Mutations in a nanobody designed against a Micromonospora DUF2267 domain-containing protein

Target, a DUF2267 domain-containing protein from Micromonospora: MEYEQMIATVRQRADLGENEAVRSVQAVLSVLGERLAGQEADNLAAQLPERLNTSVTRNPQGRRWDIGDFLKHVGDREQVANADQVRLHAQAVLRTVAEALNDDERHDLLAQLPGGIIDLFGVPTPRG

Starting nanobody, numbered sequentially along the chain: QVQLQESGGGLVQAGGSLRLSCAASGNTSSIFWTGWYRQAPGKEREFVAGIYGSRTSYADSVKGRFTISRDNAKNTVYLQMNSLKPEDTAVYYCAAILSEGFAAYWGQGTQVTVSS

Computed backbone of the complex, before any changes:
Amino acid sequence: MEYEQMIATVRQRADLGENEAVRSVQAVLSVLGERLAGQEADNLAAQLPERLNTSVTRNPQGRRWDIGDFLKHVGDREQVANADQVRLHAQAVLRTVAEALNDDERHDLLAQLPGGIIDLFGVPTPRG
Amino acid sequence: QVQLQESGGGLVQAGGSLRLSCAASGNTSSIFWTGWYRQAPGKEREFVAGIYGSRTSYADSVKGRFTISRDNAKNTVYLQMNSLKPEDTAVYYCAAILSEGFAAYWGQGTQVTVSS
């Protein structure tokens, strides 16, 4: 998936302007990269467009963020205070990133994430 | 939509075994990923094991003791849990992610309690 297509898809899914979408993509990739352990951040970055792969921040041990910490860090980095908007941005970016990965890398990514973050890769099941 | 139903939980002594089942119904041909997660009180649901096609992955804490498998004819994913420890006590959930839209569906959970 090319850079321009990825940004356009996020703009459509999150109803964002171009600058806001770039900020959201960069923020989510940065926080996601720090959440991943071992080589998974490098593997993720290798499948992204060159203009985005440097946004993946590394932490060798991986941060053990739950969904609340994850979204707080995304909001801080994209400079958005509204938690519901941050969640929508994160969902849009993670779905778009998952579509760009091959099946093996998608499997490896999903195997590192807790259930709360897994919900961000798809439309959440309605909660009674 | 997909519905998931876990079964096979219960009380077992340390060193024992259980087999969990995750039976899927509905649009099961779209399932891309099935994973087992577990949740101890006060904690987030953590990854246990996952399967896509013939590829499997395991959390380090269960590797060598748990085996995930799938019976496509029954639309059922299994988690064989051997050499159980008190630390394995949790509610176990299965989750499925569909290939279209990556929608995530969860079962209701099944309790596993391992006594010393």

All structures and binding effects described here were predicted by computation, not measured.

Design 1. The variant with isoleucine 97 to valine, leucine 98 to serine and glycine 101 to serine, all in CDR3, was predicted to associate less readily than the starting nanobody, which was retained. Ile97 had rested against target Leu110 and Ile118, and the shorter valine may have covered them less well. No reliable complex emerged to support that inference.

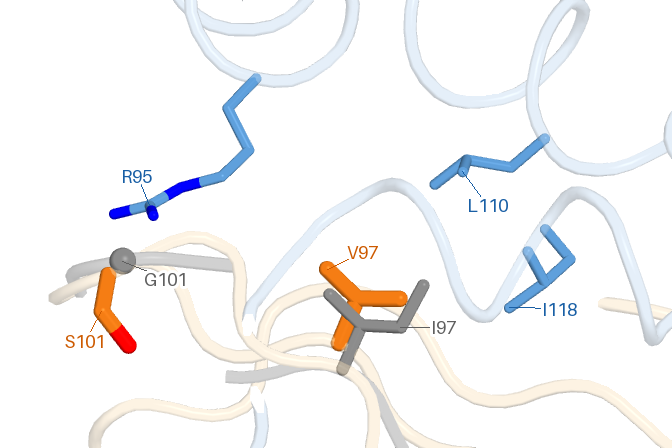
Glycine 101 to serine and isoleucine 97 to valine with target Arg95, Leu110 and Ile118 (old side chains gray, new ones orange, target residues blue). In every panel, a dashed line is a polar contact in that particular model; the description keeps to bonds found in a majority of the models.

Design 2. Binding was examined for phenylalanine 32 to tyrosine, arginine 55 to glycine and glycine 101 to proline, and the predicted result was a loss relative to the starting nanobody. In CDR1, Tyr32 gained a hydrogen bond to the backbone of target Asp103 but gave up contact with Leu110. In CDR2, removing Arg55 eliminated salt bridges to target Asp104 and Asp108, a plausible cost on this acidic surface.

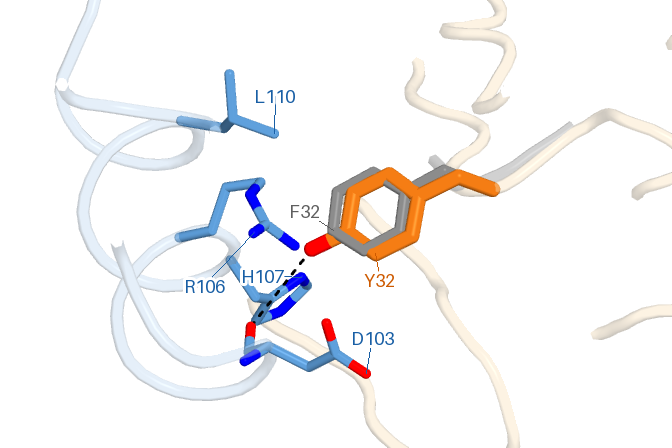
Phenylalanine 32 to tyrosine with target Asp103, Arg106, His107 and Leu110.

Design 3. In the modelled complex, the variant with isoleucine 97 to phenylalanine and alanine 104 to leucine bound about as favorably as the starting nanobody and was not kept. Phe97 reached target Phe121 as well as Leu110 and Ile118, while Leu104 lay against target Ile118 and Asp119. The contacts did not explain why this extra packing brought no gain.

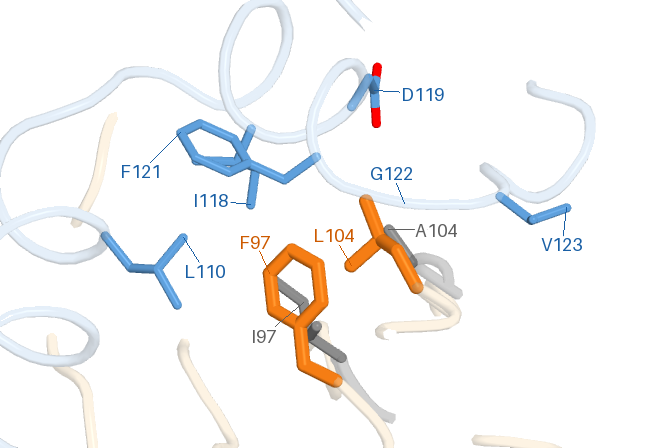
Alanine 104 to leucine and isoleucine 97 to phenylalanine with target Leu110, Ile118, Asp119 and Phe121.

Design 4. In our computational screen, tyrosine 52 to histidine, isoleucine 97 to phenylalanine and serine 99 to glutamine were together predicted to strengthen binding and were carried forward. His52 in CDR2 stayed against target Asp103 without the tyrosine's hydrogen bond, and Gln99 made no lasting contact. Phe97 again spanned target Leu110, Ile118 and Phe121, a nonpolar patch suited to an aromatic ring, although design 3 had included it without benefit.

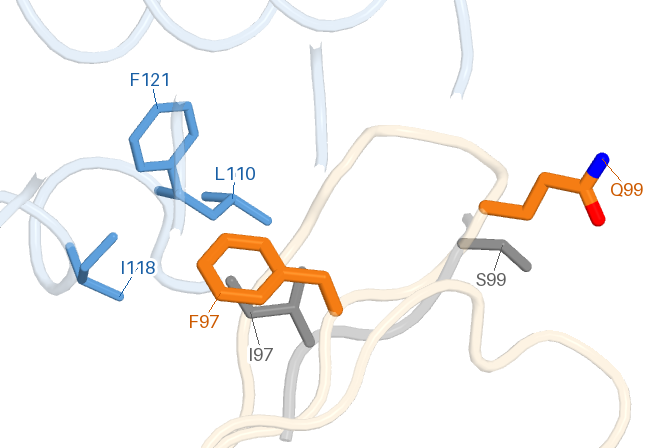
Isoleucine 97 to phenylalanine and serine 99 to glutamine with target Leu110, Ile118 and Phe121.

Design 5. With phenylalanine 32 to lysine, threonine 56 to histidine and glycine 101 to tyrosine, the nanobody was expected to associate far less readily than the best design so far. It could not be placed reliably on the target. Phe32 had lain against target Asp103 and Arg106, where the arginine might repel a lysine, and a tyrosine may have disturbed the backbone hydrogen bond from Gly101 to target Arg95.

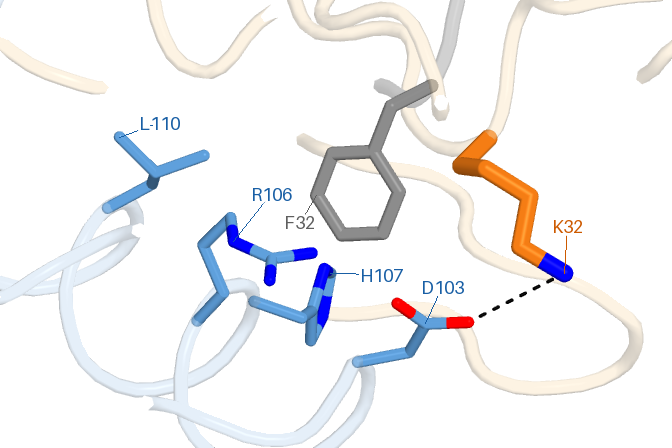
Phenylalanine 32 to lysine with target Asp103, Arg106, His107 and Leu110.

Design 6. For histidine 52 to tyrosine, arginine 55 to threonine and glycine 101 to tyrosine, the computed result was a large loss of binding relative to the best design so far. The new contacts were uncertain. Because the starting nanobody had accommodated Tyr52, the likelier causes were added bulk at position 101 or removal of the Arg55 salt bridges to target Asp104 and Asp108.

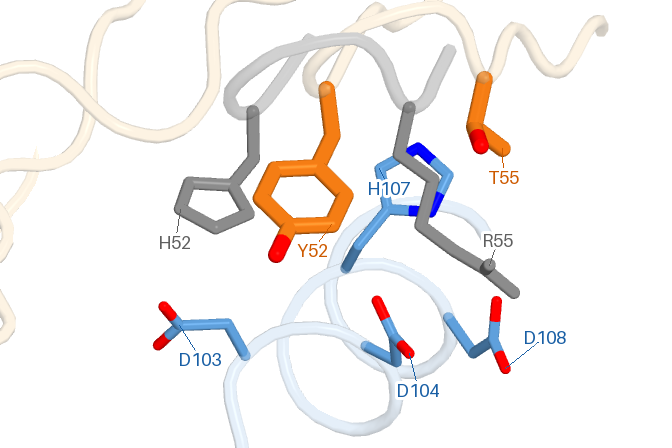
Histidine 52 to tyrosine and arginine 55 to threonine with target Asp103, Asp104, His107 and Asp108.

Design 7. When modelled with the target, the variant with glycine 50 to threonine, histidine 52 to phenylalanine and tyrosine 105 to lysine bound more favorably than the best design so far and replaced it. Thr50 hydrogen-bonded to target His107, which glycine had only grazed, and Phe52 extended its packing from target Asp103 to Asp104 and His107. Lys105 lost the tyrosine's contact with target Val123. Closer engagement of His107 by CDR2 may have contributed, but no mutation was tested alone.

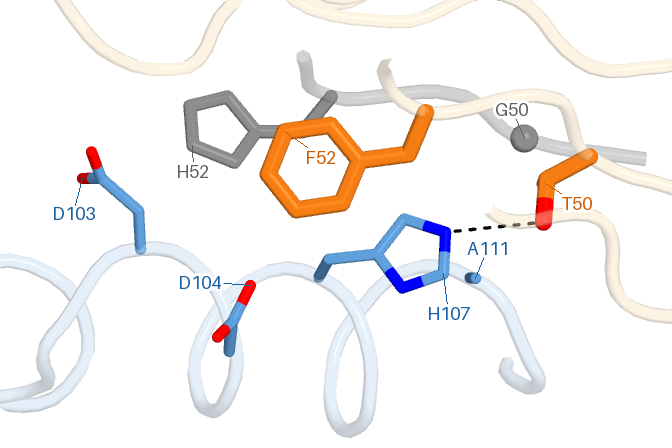
Histidine 52 to phenylalanine and glycine 50 to threonine with target Asp103, Asp104, His107 and Ala111.

Design 8. The variant with tryptophan 33 to valine, phenylalanine 52 to glutamine and arginine 55 to lysine was predicted to associate much less readily than the best design so far. No dependable structure resulted. Trp33 in CDR1 had covered target Arg106, His107 and Leu110, and Phe52 had also met His107. Lysine preserved the charge at position 55, but valine and glutamine probably could not replace the broad aromatic surfaces.

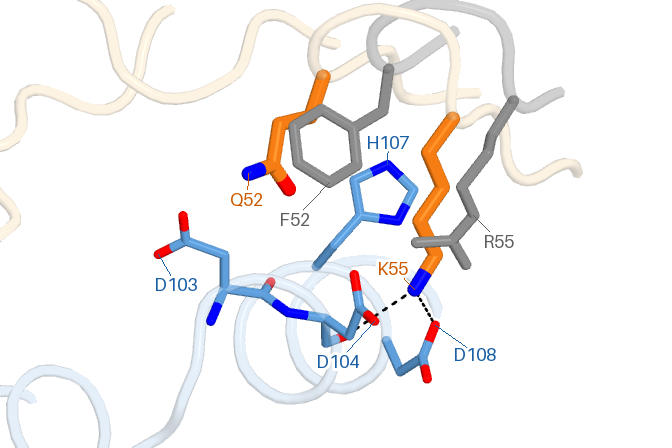
Arginine 55 to lysine and phenylalanine 52 to glutamine with target Asp103, Asp104, His107 and Asp108.

Design 9. Binding was examined for tryptophan 33 to serine with arginine 55 to glutamine, and the prediction was a large loss relative to the best design so far. The binding geometry was unresolved. Serine was presumably too small to reproduce the tryptophan's packing, and neutral glutamine could not form salt bridges with target Asp104 and Asp108.

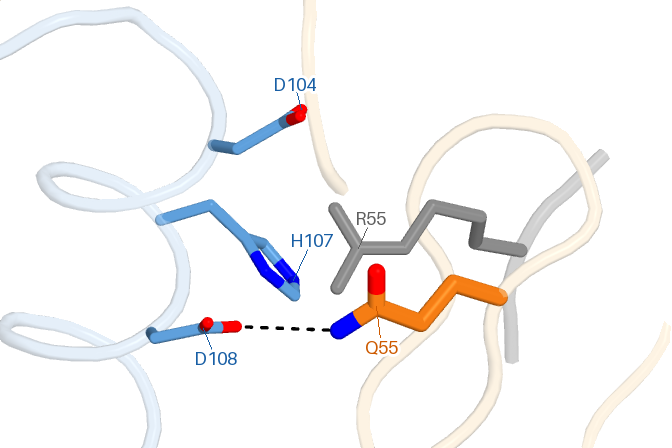
Arginine 55 to glutamine with target Asp104, His107 and Asp108.

Design 10. As modelled, the variant with phenylalanine 52 to proline, glycine 101 to alanine and phenylalanine 102 to histidine bound far less favorably than the best design so far. Its placement was uncertain. Phe102 in CDR3 had rested on target Ala98, Glu99 and Arg106, where the more polar histidine may have fitted poorly. Proline could also have distorted CDR2.

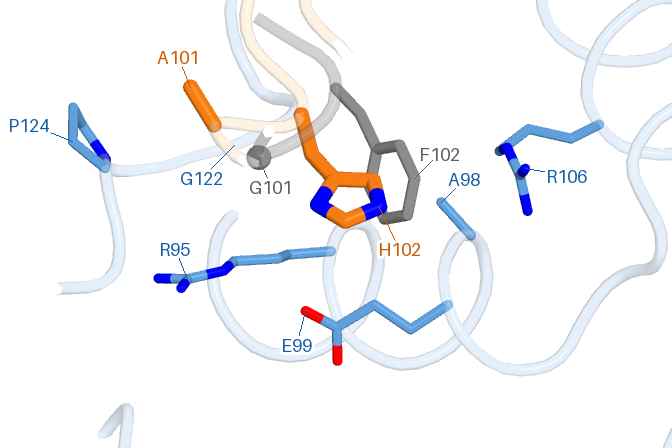
Phenylalanine 102 to histidine and glycine 101 to alanine with target Arg95, Ala98, Glu99, Arg106 and Gly122.

Design 11. Phenylalanine 52 to arginine with glycine 101 to alanine was predicted to leave binding about unchanged, and neither mutation was kept. Arg52 remained against target His107 and formed a salt bridge with Asp104, but the binder's Arg55 lost its bridge to target Asp108, so these changes may have offset each other. Ala101, like glycine, only brushed the target.

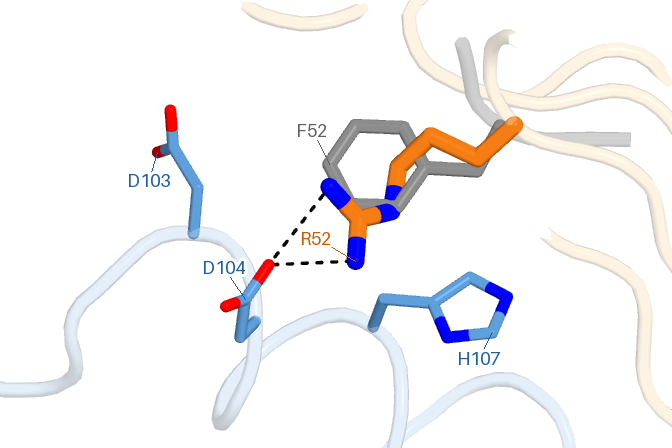
Phenylalanine 52 to arginine with target Asp103, Asp104 and His107.

Design 12. With phenylalanine 97 to leucine and phenylalanine 102 to asparagine, the nanobody was expected to associate far less readily than the best design so far. It adopted no well-defined position on the target. Phe97 had contacted target Ile118, and Phe102 had covered target Ala98, Glu99 and Arg106. Removing both rings, one for a small polar amide, probably left CDR3 too little nonpolar surface.

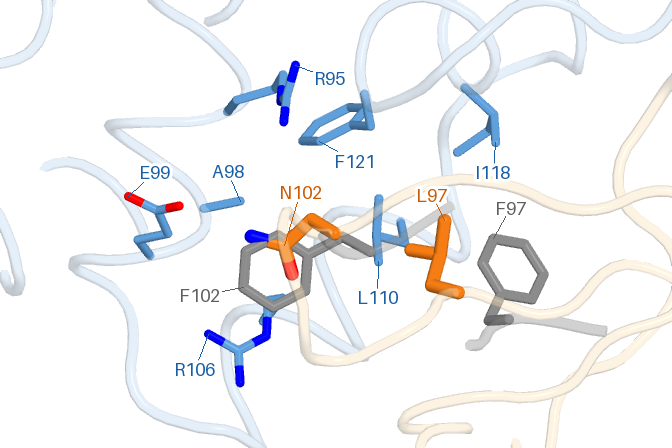
Phenylalanine 102 to asparagine and phenylalanine 97 to leucine with target Ala98, Glu99, Arg106 and Ile118.

Design 13. For phenylalanine 102 to leucine with alanine 103 to aspartate, the computed result was a gain in binding over the best design so far, and both mutations were carried forward. Leu102 packed against target Arg95, Glu99 and Arg106 and made a main-chain hydrogen bond with Gly122, while the backbone of binder Glu100 bonded to target Arg106. The binder's new Asp103 scarcely touched the target. The pair may have reseated CDR3 while keeping position 102 hydrophobic.

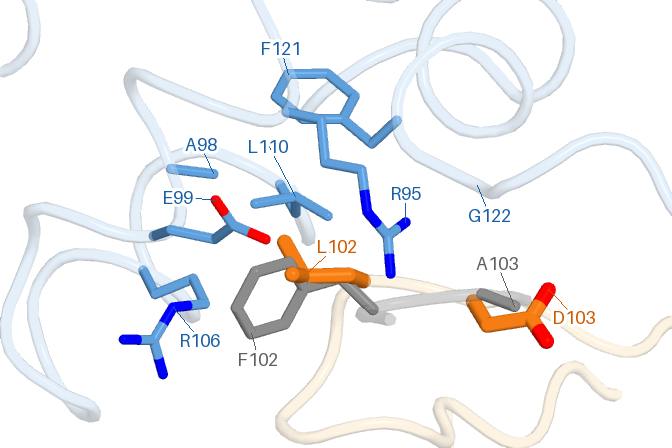
Phenylalanine 102 to leucine and alanine 103 to aspartate with target Arg95, Glu99, Arg106 and Gly122.

Design 14. In the modelled complex, the variant with arginine 55 to lysine and glycine 101 to alanine bound less favorably than the best design so far. Lys55 kept the salt bridge to target Asp108 but not that to Asp104, and Ala101 made only marginal contact. Arginine's broad guanidinium group may have spanned the two carboxylates better than lysine's amine, although an effect of the alanine could not be excluded.

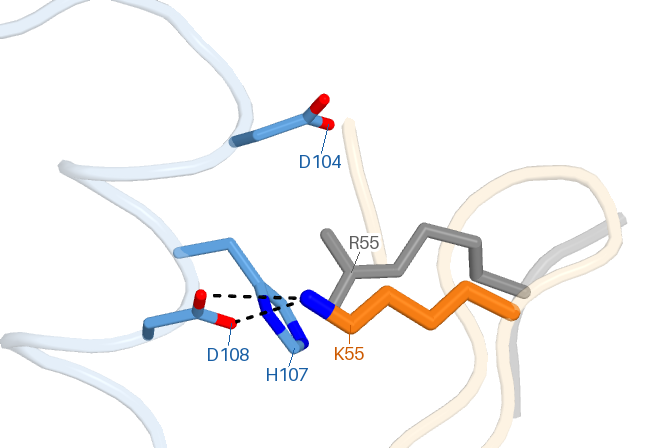
Arginine 55 to lysine with target Asp104, His107 and Asp108.

Design 15. In our screen, threonine 50 to leucine, glutamate 100 to aspartate and aspartate 103 to threonine were predicted to weaken binding greatly. Leu50 lost the hydrogen bond to target His107 and the contact with Ala111, and the binder's Tyr37 lost its bond to the Ala111 backbone. These losses apparently outweighed a new salt bridge from Asp100 to target Arg95 and a hydrogen bond from Thr103 to the backbone of target Val123.

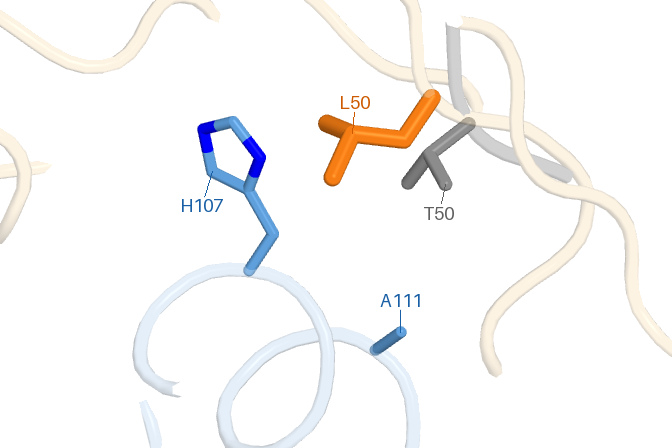
Threonine 50 to leucine with target His107 and Ala111.

Design 16. The variant with tryptophan 33 to alanine, glycine 101 to asparagine and alanine 104 to leucine was predicted to associate much less readily than the best design so far. No trustworthy complex was obtained. A methyl group was unlikely to replace the indole against target Arg106 and His107, and the larger residues at 101 and 104, where contact had been slight, may have crowded CDR3.

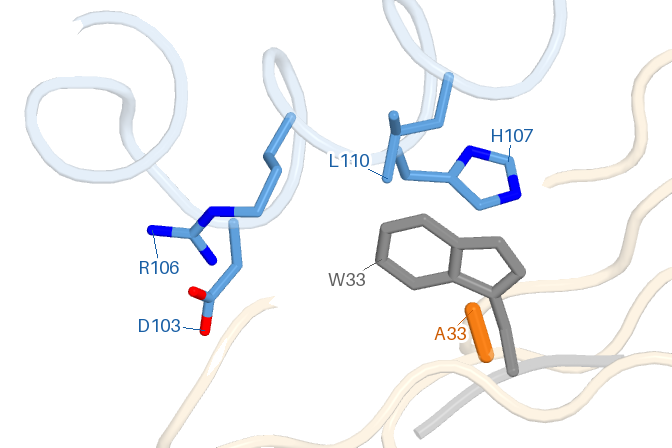
Tryptophan 33 to alanine with target Asp103, Arg106, His107 and Leu110.

Design 17. Binding was examined for phenylalanine 32 to aspartate, threonine 50 to phenylalanine and glycine 101 to threonine, and the predicted result was a large loss relative to the best design so far. New contacts could not be assigned. Asp32 would have brought a negative charge beside target Asp103, while Phe50 lacked a hydroxyl for target His107 and may have been too bulky.

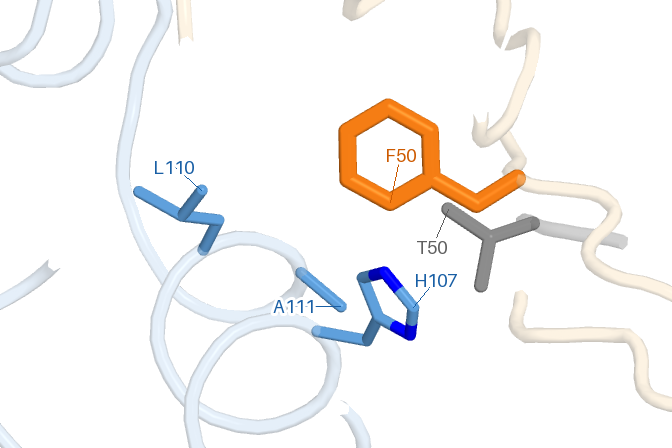
Threonine 50 to phenylalanine with target His107, Leu110 and Ala111.

Design 13 was the best overall, with a confidently modelled interface and far better predicted binding than the starting nanobody. It differed from the start by Thr50, Phe52, Phe97, Gln99, Leu102, Asp103 and Lys105.

Final nanobody: QVQLQESGGGLVQAGGSLRLSCAASGNTSSIFWTGWYRQAPGKEREFVATIFGSRTSYADSVKGRFTISRDNAKNTVYLQMNSLKPEDTAVYYCAAFLQEGLDAKWGQGTQVTVSS

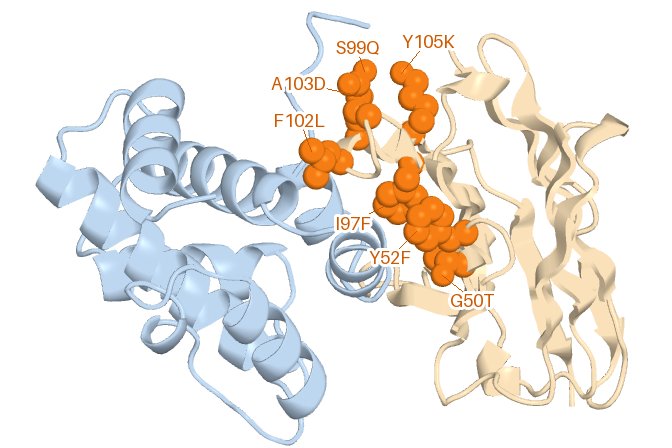
The final complex, with the target pale blue, the binder pale orange and side chains that differ from the start as orange spheres.

Mutations were always made in groups, so preferences at single positions remained inferences. Along the target helix from Asp103 to Ala111, the predictions favored Arg55 to bridge Asp104 and Asp108, a small hydrogen-bonding threonine at 50 facing His107, and aromatic packing from Phe32, Trp33 and Phe52, with arginine tolerated at 52. In CDR3 they favored phenylalanine at 97 against target Ile118 and a hydrophobic leucine at 102 against target Arg95, Glu99 and Arg106. The framework residues Tyr37, Glu44, Arg45, Phe47 and Trp106, never varied, covered the target from Ala111 to Asp119. The predictions disfavored designs that replaced Arg55, shrank Trp33, or put charge at 32, bulk at 50 or a polar side chain at 102, and no design that replaced Gly101 was predicted to improve binding.